Engineer: The target is a TIGR02444 family protein from Gammaproteobacteria: MCADLWSFALSTYTRPGVEAACLRLQEQGADVCLLLCGAWLEQRGVGCVPERMQALQQIARPWQMQVIEPLRRVRVQWRELAQQDESLAALRERVKALELDAERQLLARLEALVLGWQAGDGVGQPQWLERLATEDAANLDPDALQQLRVEVTGT

The starting nanobody, numbered sequentially, is: ELQLVESGGGLVQAGGSLTVSCAASGFTISDYDTGWSRQAPGKERELVAYISSDGITNYEDTVKGRFTISRDNAKNTLYLQMNSLKPEDTAMYYCARLGPLFRKVFYWGQGTQVTVSG

Co-folded model of the target and the binder:
Amino acid sequence: MCADLWSFALSTYTRPGVEAACLRLQEQGADVCLLLCGAWLEQRGVGCVPERMQALQQIARPWQMQVIEPLRRVRVQWRELAQQDESLAALRERVKALELDAERQLLARLEALVLGWQAGDGVGQPQWLERLATEDAANLDPDALQQLRVEVTGT
Amino acid sequence: ELQLVESGGGLVQAGGSLTVSCAASGFTISDYDTGWSRQAPGKERELVAYISSDGITNYEDTVKGRFTISRDNAKNTLYLQMNSLKPEDTAMYYCARLGPLFRKVFYWGQGTQVTVSG
Repeated sequence: MCADLWSFALSTYTRPGVEAACLRLQEQGADVCLLLCGAWLEQRGVGCVPERMQALQQIARPWQMQVIEPLRRVRVQWRELAQQDESLAALRERVKALELDAERQLLARLEALVLGWQAGDGVGQPQWLERLATEDAANLDPDALQQLRVEVTGT
Repeated sequence: ELQLVESGGGLVQAGGSLTVSCAASGFTISDYDTGWSRQAPGKERELVAYISSDGITNYEDTVKGRFTISRDNAKNTLYLQMNSLKPEDTAMYYCARLGPLFRKVFYWGQGTQVTVSG
């Protein structure tokens, strides 16, 4: 049982096919930290309503656009260059660490927002995952989203 | 199908040397950060060495200078050369892959036992 969002995210990520599904969704523009937060809220019985979705998005979108995505872009762009430049490879390791810290910080901010949301109150829809995913991206791979759904539901 | 097969463990005297190896299939080791973790009896697994996709190595302080991680990309195989072994190095050694998201450590093998007698 995962008492916090970070632990839940790590545990869920190790389930069969979830790593591949999350990477595919991320390439298509989805915020995987936000999706895993949604899955955590489902496990807790917290209902999905537009007001709650908007509150999560208002935290997640600026952090993704201004912090995580710039770091990720640097990490990706340096991959080939770093293979032939040892000093750049060392810098790239530090960028990978910064990207991880930024992801953990996002999850911490989302967790802090949702602490006041009551589990099992019967308000809202039970599925966060699909609603969060479709709000952010029009062309997500439905097989990847279904794989993530299957593994979250089978907890 | 992803597999990691560890081998090369055994019994060795304190101060001795041993090399463990890990044959990977189902993924290309040079595309990922890969490494070695160990689990002593009653303890949690701890990552002791890794080599990044770019070839940068990292070591836990208690093994730095004694252990050397390397890989053979043509054989898709990861190695850990362990020198100056101590009884506290006794553990089950696991080959590991670090995932691109959250740098989560994944294990798919059974491990190989290293026992260091004083």

Analyst: The structures are computed, not measured, so every binding effect is a prediction too.

Engineer: If we make S53D's swap, written S53->D, together with L101->V, is the nanobody a stronger or weaker binder?

Analyst: Stronger, by prediction, so this candidate becomes the template for further swaps. In CDR2, serine only grazes target R92, whereas aspartate forms salt bridges with R79, R92 and K96. In CDR3, valine still rests against target Y13 but loses leucine's other contacts. The charge pairing probably helps, though neither swap is tested alone.

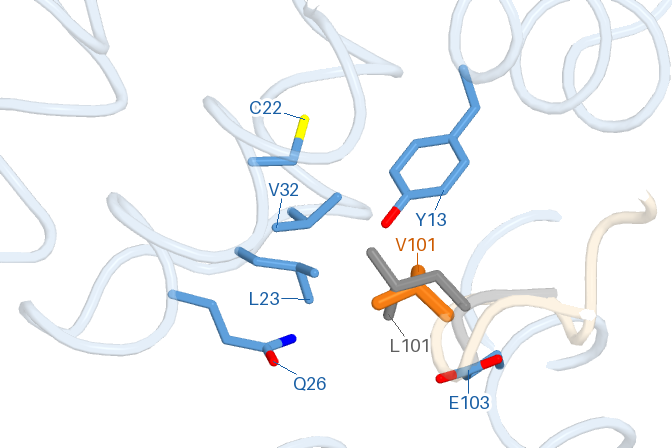
L101->V, old side chain gray and new orange, with target residues including Y13, C22 and L23 in blue. In every panel, a dashed line is a polar contact in that particular model; the description keeps to bonds found in a majority of the models.

Engineer: Would D53->S + G99->A hurt binding?

Analyst: Yes, it's predicted to hurt badly, and no reliable binding mode emerges. Serine cannot make those salt bridges, while alanine adds bulk in CDR3 near target E19. The starting design docks with S53, which casts suspicion on losing the glycine.

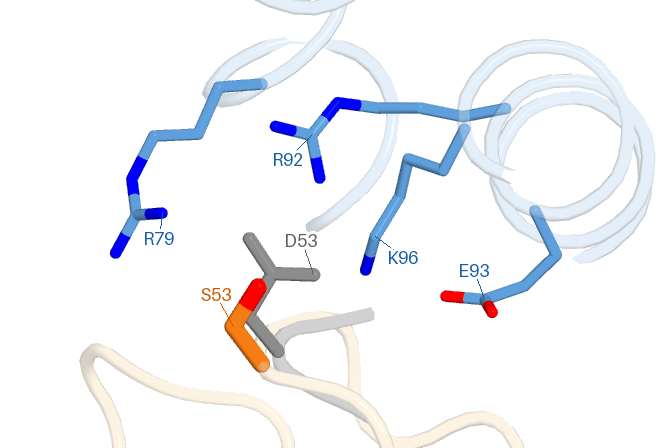
D53->S beside target R79, R92, E93 and K96.

Engineer: N58->S + P100->A + V105->L: good idea or bad?

Analyst: Good; predicted affinity rises sharply, making this the template. In CDR3, proline leans on target L23. Alanine keeps that contact and adds backbone hydrogen bonds to target Y13 and E19, plausibly because removing the ring frees the backbone. Binder positions 58 and 105 make no lasting contact before or after, but could contribute indirectly.

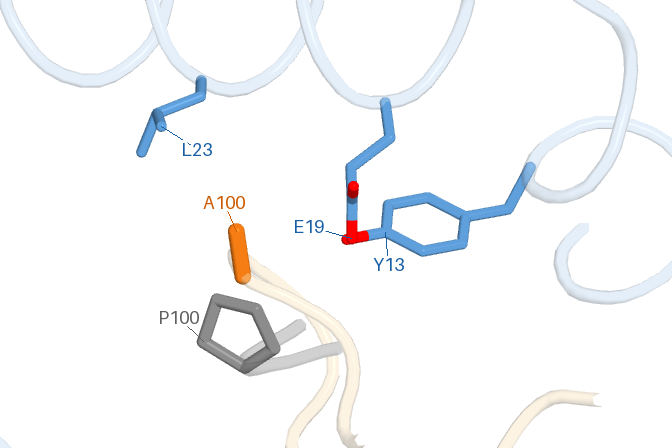
P100->A beside target Y13, E19 and L23.

Engineer: With G99->E + F102->I, is the binder stronger or weaker?

Analyst: Far weaker in the model, with no dependable placement. The template's F102 sits in a largely hydrophobic pocket that includes target Y13, C33, L36 and L100. Isoleucine may fill it poorly, and the new glutamate may repel target E19.

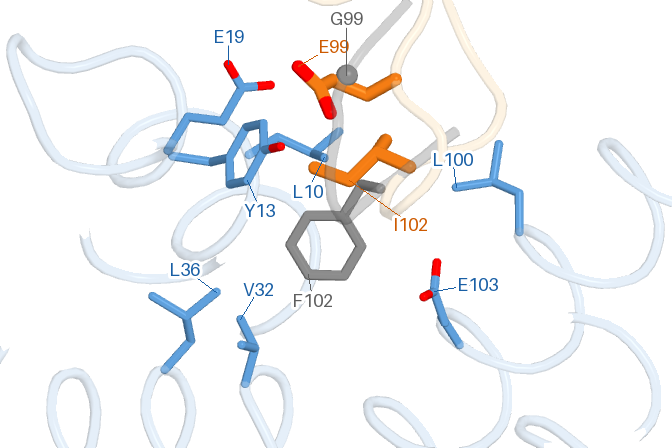
G99->E + F102->I overlaid on the earlier pose, near target Y13, E19, L36 and L100.

Engineer: Would K104->R + F106->I hurt how it sticks?

Analyst: Yes, a large loss is expected. In CDR3, arginine keeps lysine's contact with target L10 but loses L100. Isoleucine touches target Y13 and E19, where phenylalanine covers L10, Y13 and T14. A broad ring may suit that helix surface better.

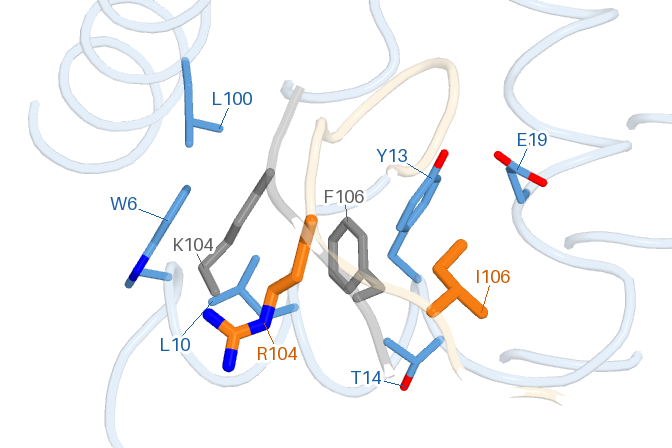
K104->R + F106->I near target L10, Y13, T14 and L100.

Engineer: D33->R + D54->I: good or bad for binding?

Analyst: Bad; predicted binding drops steeply, and the complex is uncertain. In the template, CDR1's D33 pairs with target K96, and CDR2's D54 with target R92. Both acids disappear, and arginine probably brings repulsion to this basic patch.

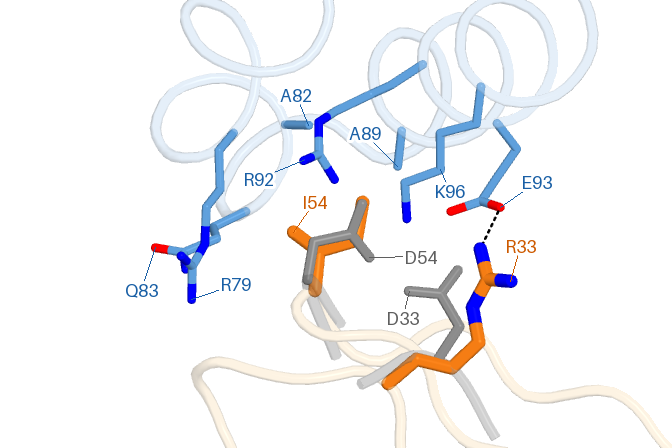
D33->R + D54->I near target R92, E93 and K96.

Engineer: If we make A100->E + F106->A, is the result stronger or weaker?

Analyst: Much weaker, by prediction. Glutamate loses alanine's backbone hydrogen bond to target Y13 and puts an acid beside E19. Without its ring, binder position 106 only brushes target T14, again suggesting that this surface needs covering.

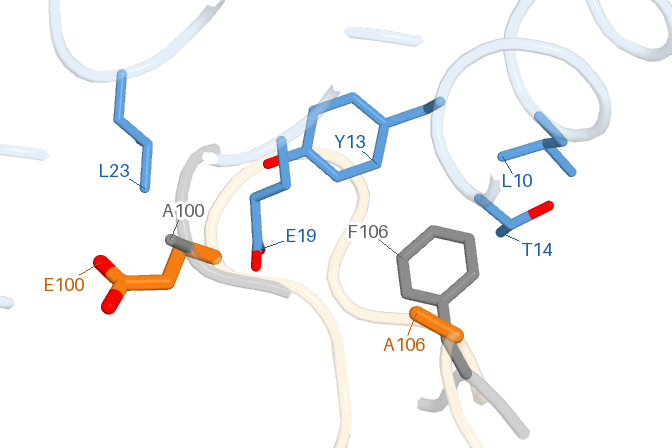
A100->E + F106->A near target Y13, T14, E19 and L23.

Engineer: Would D31->Y + S52->D hurt?

Analyst: Yes, it should hurt greatly. Binder S52 hydrogen-bonds to target E93 and K96; aspartate loses both bonds and faces E93 with a like charge, a likely penalty. In CDR1, D31 only skims target R79, and tyrosine finds no lasting partner.

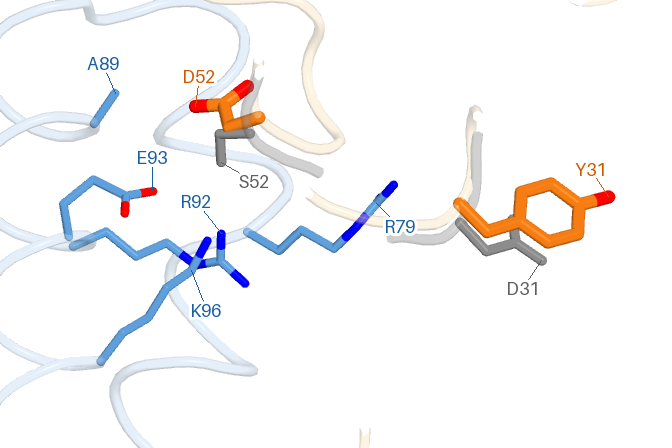
D31->Y + S52->D near target R79, E93 and K96.

Engineer: S52->I + G99->R + R103->K: good idea or bad?

Analyst: Bad; computed binding falls a long way, with no trustworthy arrangement. Isoleucine lacks the hydroxyl that bonds to target E93 and K96, and arginine may crowd glycine's spot near target Y13 and E19. Lysine retains the positive charge that binder R103 holds near target R75. The effects can't be separated.

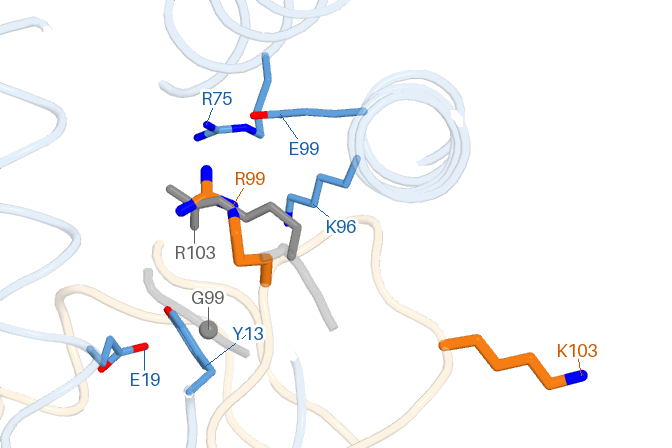
G99->R + R103->K overlaid on the earlier pose, near target Y13, E19 and R75.

Engineer: Would you call Y50->R + G99->H + A100->D stronger or weaker?

Analyst: Far weaker, as modelled, and its placement is unresolved. CDR2 loses the tyrosine that bonds to target E93, and aspartate could repel target E19. Histidine fares like the other replacements for G99, hinting that the loop needs glycine's small size or flexibility.

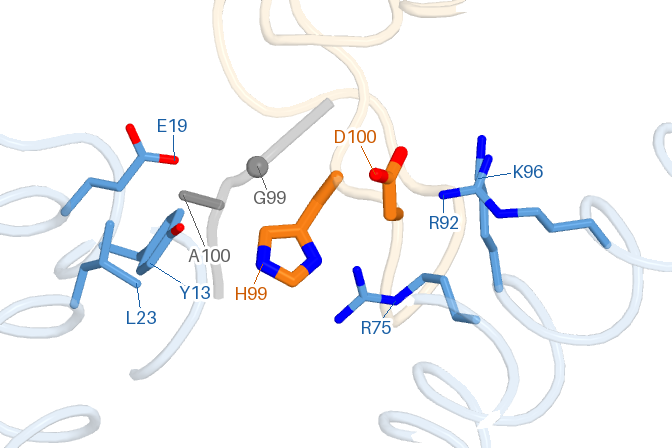
G99->H + A100->D overlaid on the earlier pose, near target Y13, E19 and L23.

Engineer: Would I56->S + V101->G hurt its grip?

Analyst: Yes, it's predicted to hurt severely, and the binder docks differently. Serine loses isoleucine's contact with target A89. The template's V101 nestles against target Y13, C22, L23 and V32, whereas glycine merely grazes K96, L100 and E103. That may remove an anchor for CDR3.

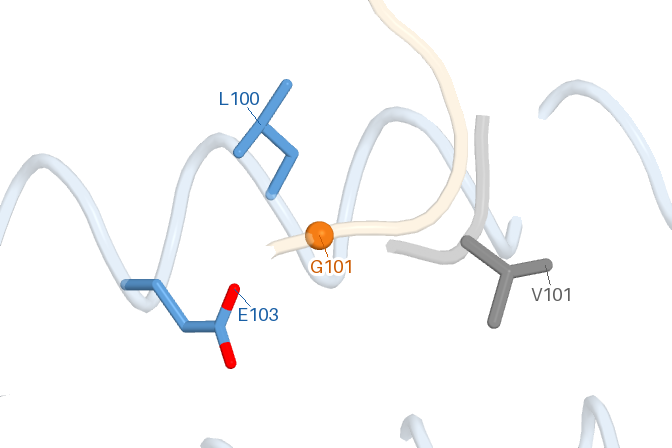
V101->G, with the old binder overlaid on the new pose, near target L100 and E103.

Engineer: I56->S + L98->S: good or bad?

Analyst: Good; predicted affinity rises, and this becomes the template. S56 only brushes target A89 and E93, while CDR3 position 98 trades a faint contact with target K96 for one with E19. These contacts don't explain the gain, but elsewhere binder S30 and Y50 add hydrogen bonds to target R79 and K96, respectively. Since S56 is tolerated here, V101->G probably drives the previous loss.

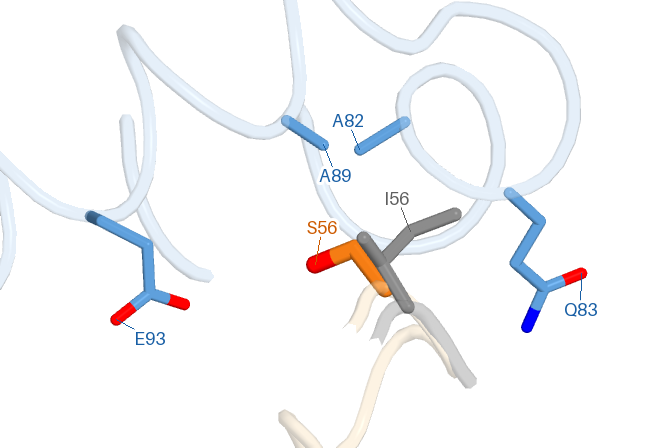
I56->S near target A82, Q83, A89 and E93.

Engineer: With D53->G + Y107->D, is it stronger or weaker?

Analyst: Weaker, the model says. Glycine gives up the salt bridges to target R79, R92 and K96. In CDR3, aspartate loses tyrosine's packing against target T14 and E19. Binder W108 picks up contacts with target Y13 and E19, apparently without making up the difference.

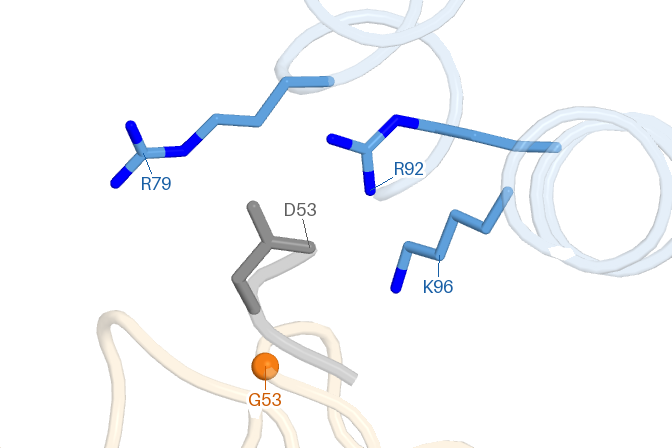
D53->G beside target R79, R92 and K96.

Engineer: Would F102->Y + K104->Y hurt binding?

Analyst: Yes, it's expected to. Y102 touches the same pocket residues as phenylalanine, though burying its hydroxyl may be costly. Y104 keeps lysine's contact with target L100 but loses L10, so either swap could be responsible.

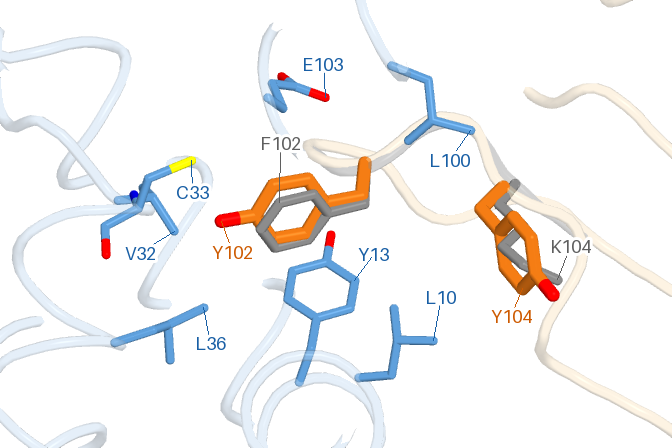
F102->Y + K104->Y near target L10, Y13, L36 and L100.

Engineer: D54->Y + F102->Y: good idea or bad?

Analyst: Bad; modelled binding drops sharply. Y102 again occupies the pocket, but Y54 exchanges the salt bridge with target R92 for contact with Q83, and binder S30 and S52 lose their hydrogen bonds. The larger loss suggests that disturbing CDR2 is costly.

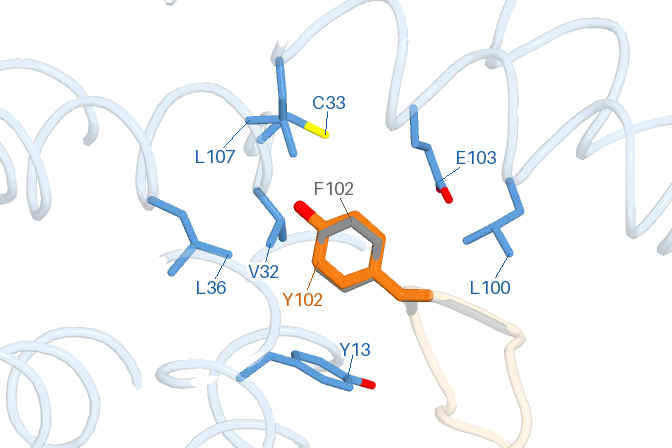
F102->Y among target Y13, V32, C33, L36 and L100.

Engineer: If we make D54->L + A100->Y, is it stronger or weaker?

Analyst: Weaker, by prediction. Leucine touches more of the target, including Q83 and A89, but cannot pair with R92's charge, and binder S52 again loses its bonds. Tyrosine loses alanine's backbone bond to target Y13. Extra packing seems a poor substitute for these polar contacts.

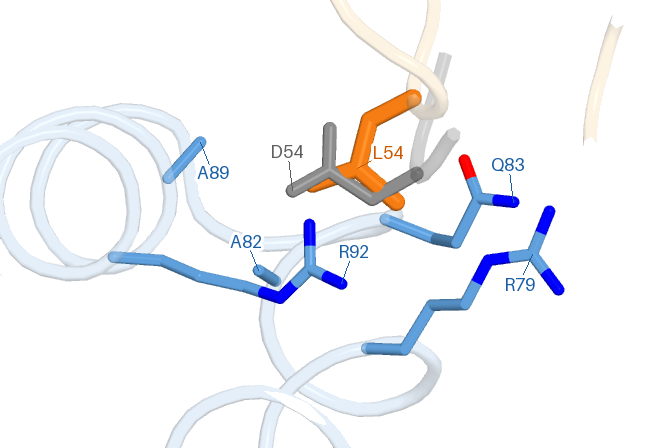
D54->L near target R79, A82, Q83, A89 and R92.

Engineer: Would F102->L + R103->F hurt?

Analyst: Yes, it's predicted to. Leucine keeps target Y13 and L100 but no longer reaches V32, C33, L36 or E103. F103 removes the like-charge encounter with target R75 and K96 and lies against R75 and E99, but the underfilled pocket may outweigh that.

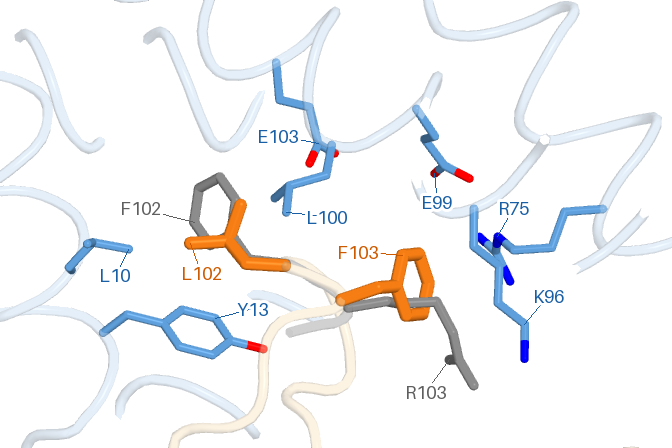
F102->L + R103->F near target Y13, R75, E99 and L100.

Engineer: Which candidate comes out best overall?

Analyst: The one carrying S53->D + I56->S + N58->S + L98->S + P100->A + L101->V + V105->L. It has a confidently modelled interface and is predicted to bind far better than the start: ELQLVESGGGLVQAGGSLTVSCAASGFTISDYDTGWSRQAPGKERELVAYISDDGSTSYEDTVKGRFTISRDNAKNTLYLQMNSLKPEDTAMYYCARSGAVFRKLFYWGQGTQVTVSG

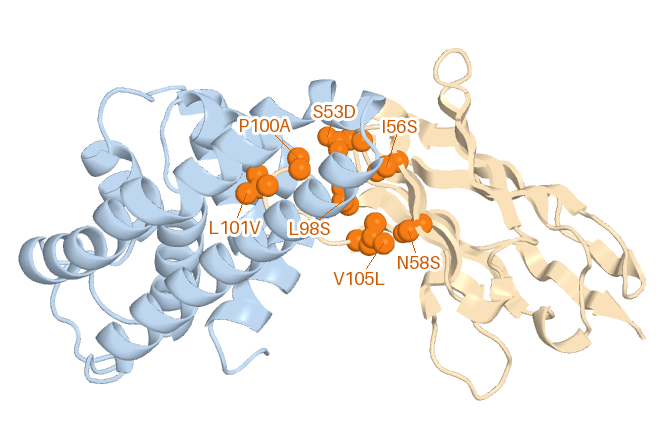
The final complex, target pale blue and binder pale orange, with side chains that differ from the start as orange spheres.

Engineer: What does this target want from a binder?

Analyst: The predictions favor a polar grip alongside a hydrophobic one. Binder aspartates at 33, 53 and 54 meet the target's basic R79, R92 and K96, while the hydroxyls of binder Y50 and S52 bond to target E93 and K96. In CDR3, they favor glycine at 99, alanine at 100, valine at 101 against target Y13 and L23, and phenylalanine filling the pocket at 102. Binder K104, F106 and Y107 cover the surface around target L10 and T14, and R97 pairs with target E19.

Because the swaps come in groups, individual preferences remain inferences. Still, the predictions argue against replacing G99, removing those aspartates, stripping the side chain at 101, altering the rings at 102 and 106, or putting acids at 52 and 100, next to target E93 and E19.